Designing a minibinder against a DUF488 domain-containing protein

The target is a DUF488 domain-containing protein from unclassified Nocardioides.

Target sequence: MFTLHTTSYRHFNPRMGTAIRTSIGHPRWRLPYALDIKLTELMPSRAMLNLPYGEYEDRYLRQLEEVGVEHLEQRFQAIAVAVADTRLVLLCFESLAEPGDWCHRRMFADWWEVQTGEPVRERRGAR

Starting binder: QEISKKGQKFARKILEEDKGKALELEPIGDYYYLYYEDPDGQEFMLFLRKDDGSSIDFDEWKKQ

Backbone model:
Amino acid sequence: MFTLHTTSYRHFNPRMGTAIRTSIGHPRWRLPYALDIKLTELMPSRAMLNLPYGEYEDRYLRQLEEVGVEHLEQRFQAIAVAVADTRLVLLCFESLAEPGDWCHRRMFADWWEVQTGEPVRERRGAR
Amino acid sequence: QEISKKGQKFARKILEEDKGKALELEPIGDYYYLYYEDPDGQEFMLFLRKDDGSSIDFDEWKKQ
């Protein structure tokens, strides 16, 4: 059993749950929280970084279909057990602060909701 | 596309500070994309301005 949320490295607060990296690289600045877990399955590829939105989304959704919901459920469950925290938070760099901003973490979130019926909401770091 | 000596110098400064090993160094628009790992194997990505070698994170680069 687990719940999923998304946010950015800058907005994340440990009160939200356990941080999981989904970006290709780790943040270079010092974080005020632990970031010991990554999910390579959810990372975009280097080749995608400069693609326009539509082509980026098409490739990312294909990647998610190849990984599969059952595999990801097992991964999330294993993480939740390992860290003794059912609240899992998927992180990447994009702040999504402006209209029209987009990122793979929200593409994952929308895909997961379609696949499982479970919403994956974006969190802000406000108290 | 070939990386200039200027780009290699900018990347070397970062790699020396972090004791890093470059995995990729490629030009992209007005930046150099540097993908590297530290001695513990932790991966990082960074965008270096071609003009002066200053770095920005991915979020700012994406908004360019």

Nothing here was measured: all structures and effects on binding are computed predictions.

1. Do Glu43Leu and Lys63Arg make the starting binder stickier? Its strand residue Glu43 forms salt bridges with the target's Arg21 and Lys38, while helical Lys63 only grazes the target. Prediction: no, less sticky, so both are dropped. Arg63 reaches the target's Ser95 and Asp101. Leu43 keeps a backbone hydrogen bond to target His26 but cannot pair with positive charges, a plausible cost.

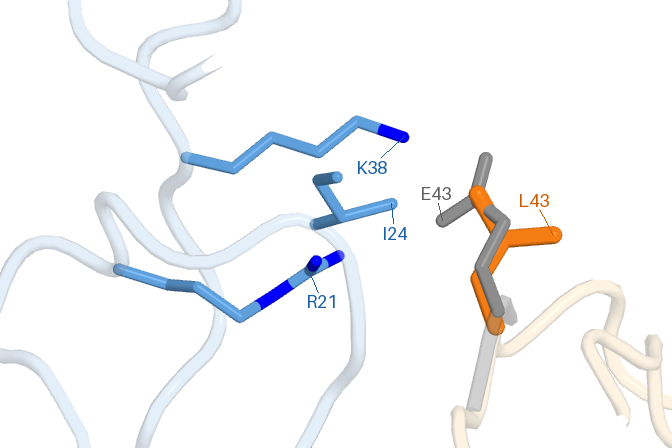
Glu43Leu near Arg21, Ile24 and Lys38, with the old side chain gray, the new one orange and target residues blue. Only one of the repeated predictions is pictured each time, with dashes for its possible hydrogen bonds; the text follows the consensus of the predictions, so the two can differ.

2. How do Phe58Gln and Trp61Phe, in the second helix, affect affinity? Phe58 rests against the target's Leu49, Phe93 and Glu94, and Trp61 against Leu49 and Asn50. Prediction: affinity increases, making this the current lead. Gln58 stays against Phe93 and hydrogen-bonds to Glu94, while Phe61 keeps tryptophan's partners. An amide may suit the acidic neighbor better, though either substitution could be responsible.

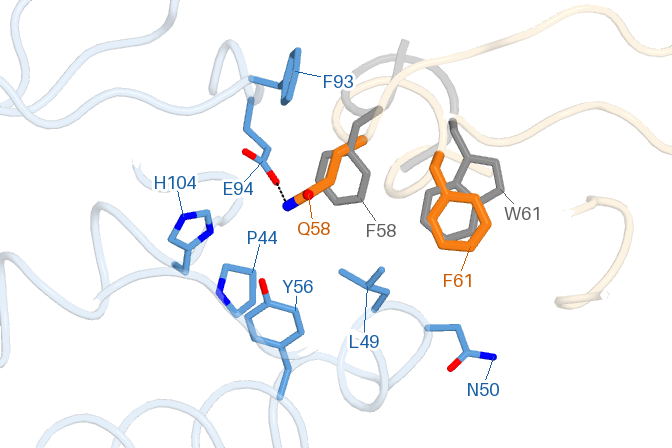
Phe58Gln and Trp61Phe with target Leu49, Asn50, Phe93 and Glu94.

3. True or false: Glu26Met weakens binding? In the current lead, this first-strand glutamate only brushes the target's Arg46. Prediction: false; binding barely shifts, and Glu26 stays. Methionine lies against Arg46, apparently gaining about as much as the lost charge costs.

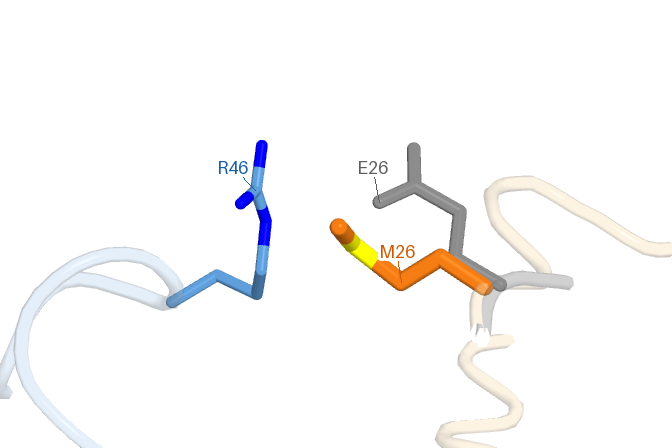
Glu26Met beside target Arg46.

4. How would you describe the impact of Ile14Val on binding? Ile14, in the first helix, leans on the target's Arg28. Prediction: negligible, most likely, so Ile14 remains. The shorter valine hardly reaches Arg28, suggesting that this contact contributes little.

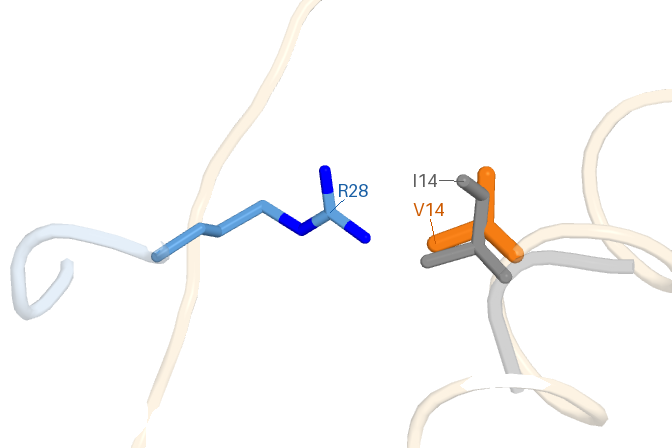
Ile14Val beside target Arg28.

5. Tighter or looser binding after Asp18Gly and Leu46Trp? Asp18, in the first helix, forms a salt bridge with the target's Arg28, and Leu46, in the third strand, presses against that arginine. Prediction: much looser, and both are discarded. Trp46 still touches Arg28, but Gly18 does not, and the binder's Ile14 and Glu17 also let go. Lost charge, a floppier helix or crowding by tryptophan could each contribute.

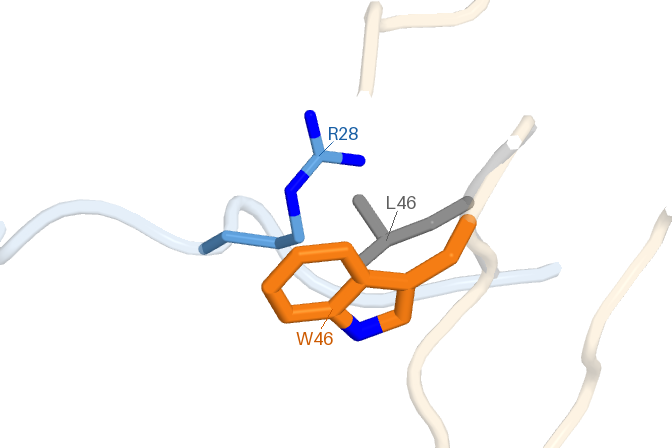
Leu46Trp beside target Arg28.

6. Does Gln42Glu make the binder stickier? Gln42, in the third strand, hydrogen-bonds to the target's Arg21 and lies against His26. Prediction: no, less sticky, so Gln42 stays. Glu42 forms a salt bridge with Arg21, but the binder's Glu43 loses its own. The adjacent acids probably compete for that arginine.

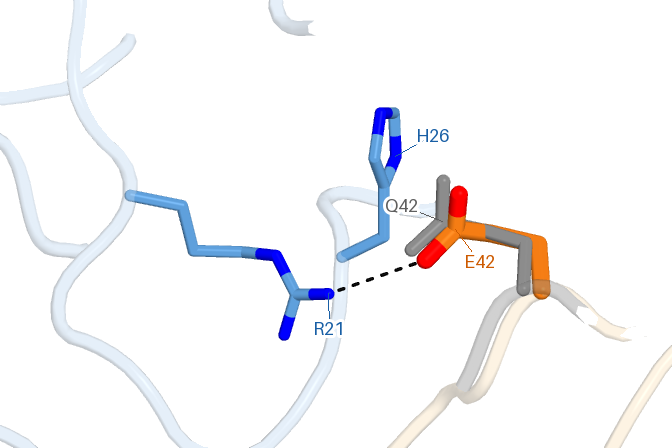
Gln42Glu with target Arg21 and His26.

7. What do Phe44Met and Lys62Ala do to affinity? Strand residue Phe44 covers the target's His26, Pro27 and Arg28. Helical Lys62 touches target Tyr56, pairs with Glu94 and hydrogen-bonds to the Trp102 backbone. Prediction: affinity decreases sharply, and neither is kept. Met44 misses Pro27, Ala62 scarcely reaches Glu94, and the binder's Tyr36 loses its hydrogen bond to Arg28. Both the flat ring and the long basic side chain may matter.

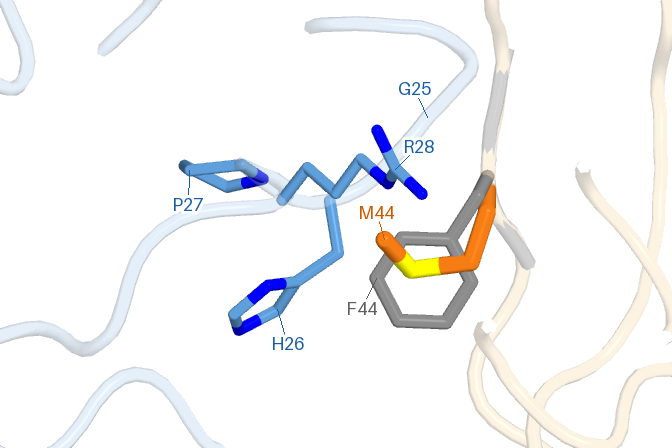
Phe44Met with target His26, Pro27 and Arg28.

8. True or false: Ile28Lys and Asp59Asn weaken binding? Strand residue Ile28 touches the target's Asn50. Helical Asp59 sits against target Phe93 and Glu94 and hydrogen-bonds to the Ser95 backbone. Prediction: true, so the current lead stands. Lys28 bonds instead to the backbone of target Arg46, and Asn59 moves toward Arg10 and Trp29. These new contacts seem poor replacements for the old ones.

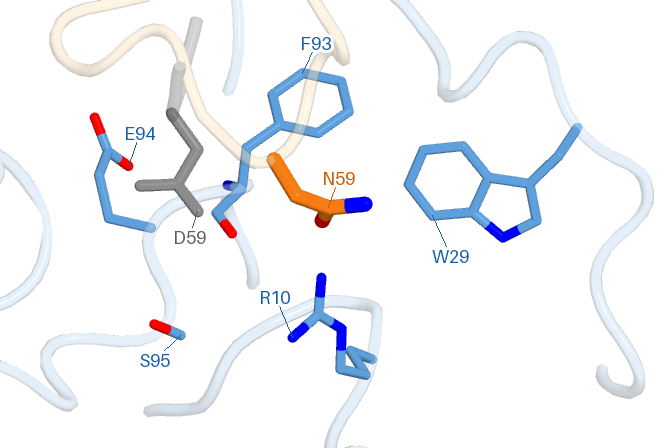
Asp59Asn with target Arg10, Trp29, Phe93, Glu94 and Ser95.

9. What impact does Ile14Asn have on binding? The binder's Ile14 still rests on the target's Arg28. Prediction: negative, most likely, and Ile14 is retained. Asparagine hardly touches Arg28, but the same was true of valine, so the contacts do not explain the difference. This helix position may need a hydrophobic side chain to support the fold.

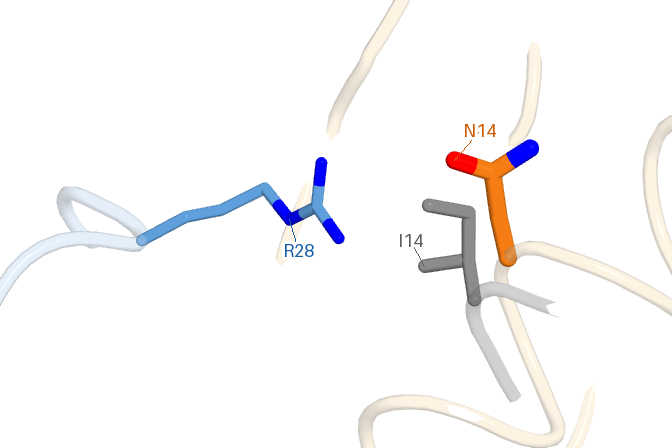
Ile14Asn beside target Arg28.

10. Tighter or looser binding after Tyr35Glu and Lys62Arg? Tyr35, in the second strand, touches the target's Ile24, while Lys62 meets Tyr56, Glu94 and Trp102. Prediction: tighter, and this becomes the current lead. Glu35 still touches Ile24. Arg62 keeps lysine's partners, including the salt bridge, but switches its backbone hydrogen bond from Trp102 to target Leu49. The binder's Ile28 and Met45 also gain packing. Arginine's reach may help, though its share is not isolated.

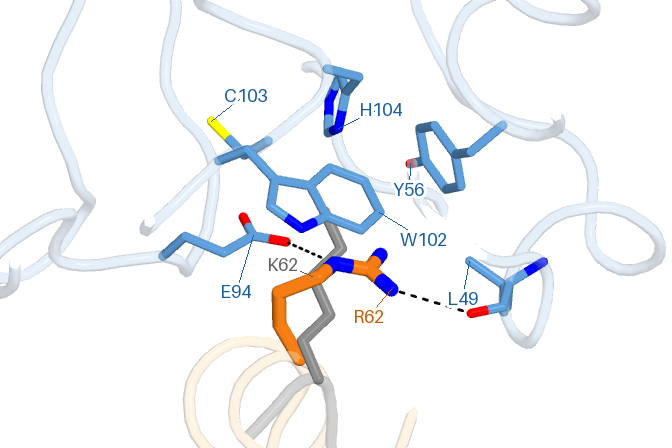
Lys62Arg with target Leu49, Tyr56, Glu94 and Trp102.

11. Do Glu26Asp and Gly29Phe make the binder stickier? Glu26 now forms a salt bridge with the target's Arg46, and loop residue Gly29 grazes Asn50. Prediction: no, less sticky, so both are dropped. Asp26 keeps the bridge and Phe29 lies against Asn50, but the binder's Met45 leaves target Phe93 and Arg62 loses its bond to Leu49. Replacing a flexible glycine may strain the loop.

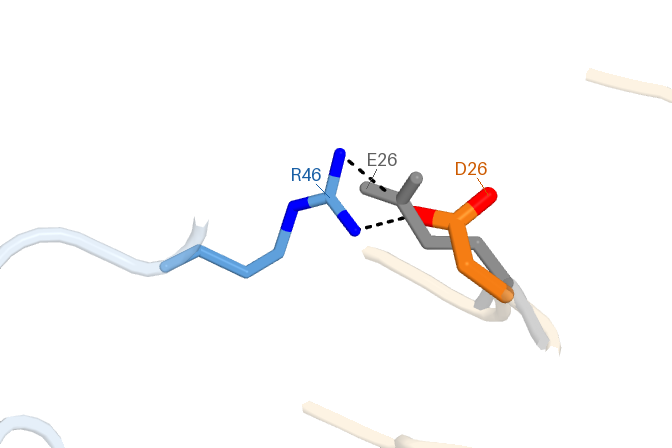
Glu26Asp beside target Arg46.

12. How does Asp59Glu affect affinity? The binder's Asp59 nestles against the target's Phe93, Glu94 and Ser95, bonding to the serine's backbone. Prediction: affinity decreases, and Asp59 stays. Glutamate adds a hydrogen bond to Ser95, yet the binder's Ile14 and Glu17 lose target Arg28, and Met45 loses Phe93. The extra length perhaps shifts how the binder sits.

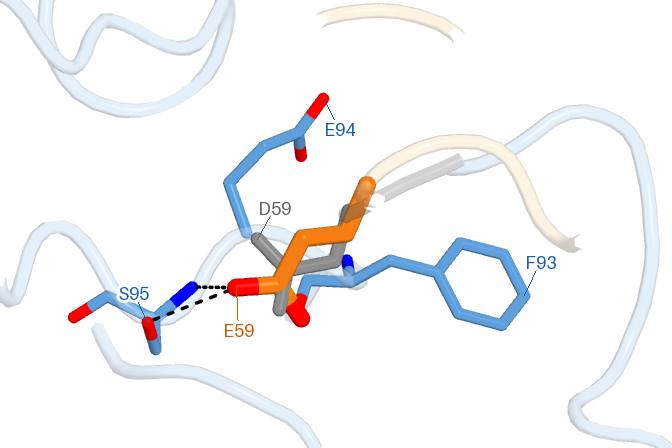
Asp59Glu with target Phe93, Glu94 and Ser95.

13. True or false: Ile28Thr and Lys63Arg weaken binding? Ile28 now lies against the target's Leu49 and Asn50, while Lys63 skims Ser95 and Asp101. Prediction: true, and neither is carried forward. Thr28 hydrogen-bonds to Asn50 but leaves Leu49, and Arg63 pairs with Asp101. Lost hydrophobic packing is a plausible cause, although Arg63, never tested alone, could also be costly.

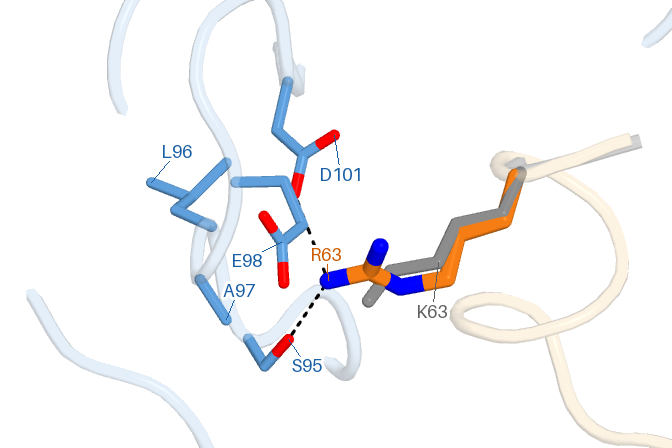
Lys63Arg with target Ser95, Glu98 and Asp101.

14. How would you describe the impact of Glu24Phe? This first-strand glutamate has no lasting contact with the target in the current lead. Prediction: positive, most likely, making this the current lead. Phe24 lies against the target's Arg46, whose salt bridge passes from the binder's Glu26 to Glu35, and binder Asp57 pairs with target Arg10. Aromatic rings pack well against arginine, which may explain the gain.

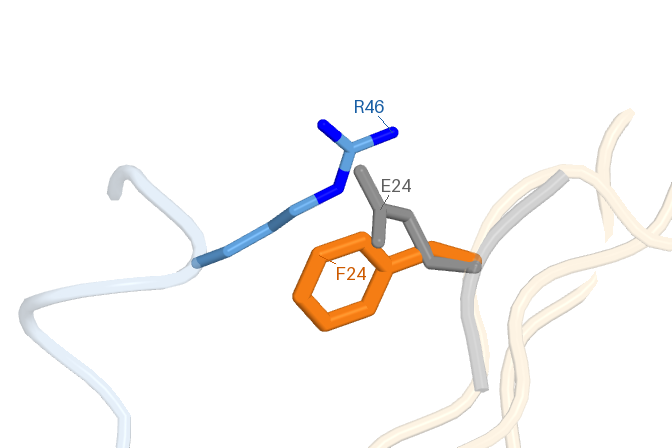
Glu24Phe beside target Arg46.

15. Tighter or looser binding after Tyr36Pro and Phe44Tyr? Tyr36, in the second strand, hydrogen-bonds to the target's Arg28, and Phe44 covers His26, Pro27 and Arg28. Prediction: looser, so the current lead holds. Tyr44 keeps phenylalanine's contacts, but Pro36 has no stable partner, and the binder's Glu35 slips off target Ile24. Proline, which tends to disrupt strands, is the likelier cause.

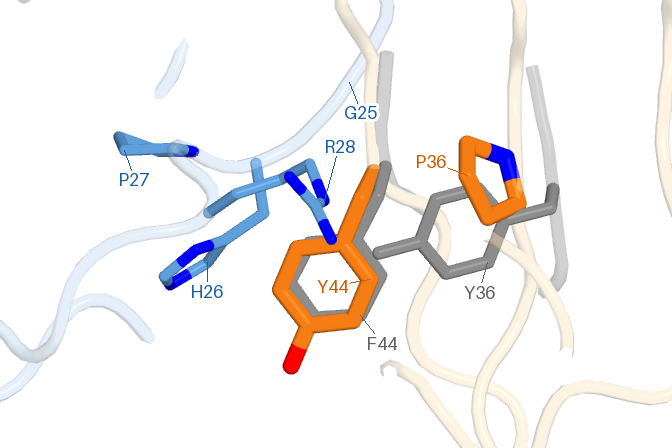
Tyr36Pro and Phe44Tyr with target His26, Pro27 and Arg28.

16. Do Glu35Thr and Glu43Gln make the binder stickier? Glu35 touches the target's Ile24 and pairs with Arg46, while Glu43 pairs with Arg21 and Lys38. Prediction: no, far less sticky, and both are discarded. Thr35 only brushes Ile24, Gln43 bonds to the target's backbone instead of its charges, and the binder's Asp57 loses target Arg10. Removing acids from this basic surface probably explains the drop.

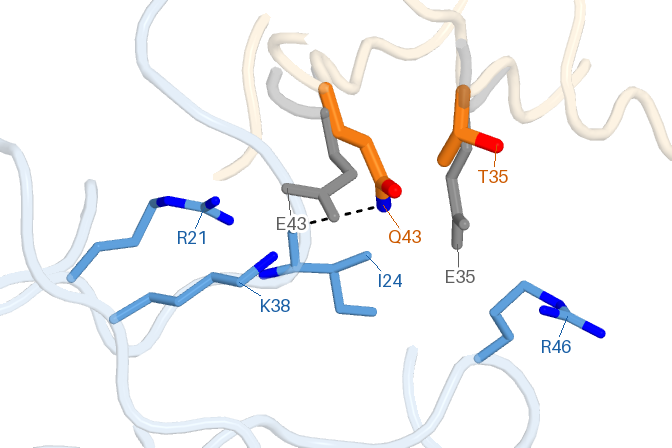
Glu35Thr and Glu43Gln with target Arg21, Ile24, Lys38 and Arg46.

The best design comes from round 14 and carries Glu24Phe, Tyr35Glu, Phe58Gln, Trp61Phe and Lys62Arg. It is predicted to bind far better than the starting binder, with a confidently modelled interface.

Final binder: QEISKKGQKFARKILEEDKGKALFLEPIGDYYYLEYEDPDGQEFMLFLRKDDGSSIDQDEFRKQ

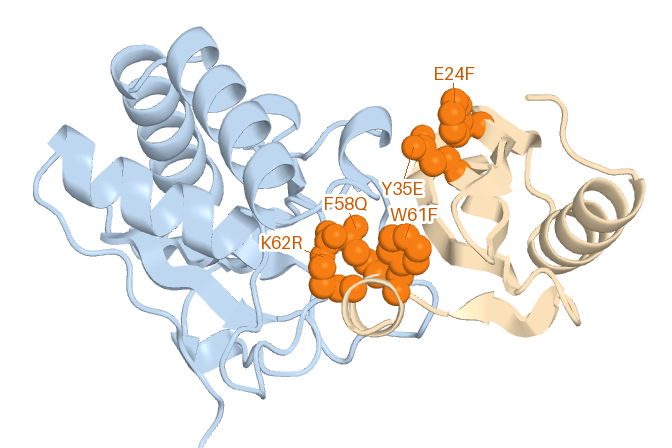
The final complex, with the target pale blue, the binder pale orange and side chains that differ from the start as orange spheres.

What does this target want? The predictions favor acids facing its basic residues: binder Asp18 at Arg28, Glu35 at Arg46, Glu43 at Arg21 and Lys38, and Asp57 at Arg10. They also favor aromatic rings beside its arginines, with binder Phe24 on Arg46, and Tyr36 and Phe44 at Arg28. Around the target's Phe93, Glu94 and Ser95, they favor polar Gln58, short Asp59 and long, basic Arg62. Hydrophobic Ile28 and Phe61 cover the target's Leu49 and Asn50 patch, and binder position 14 appears to need isoleucine or valine.

The predictions argue against an acid at binder position 42, a longer one at 59 and asparagine at 14. Less certainly, because these substitutions came in pairs, they discourage neutralizing Asp18, Glu35 or Glu43, making position 28 polar, removing the ring at 44, shortening residue 62 or putting proline at 36.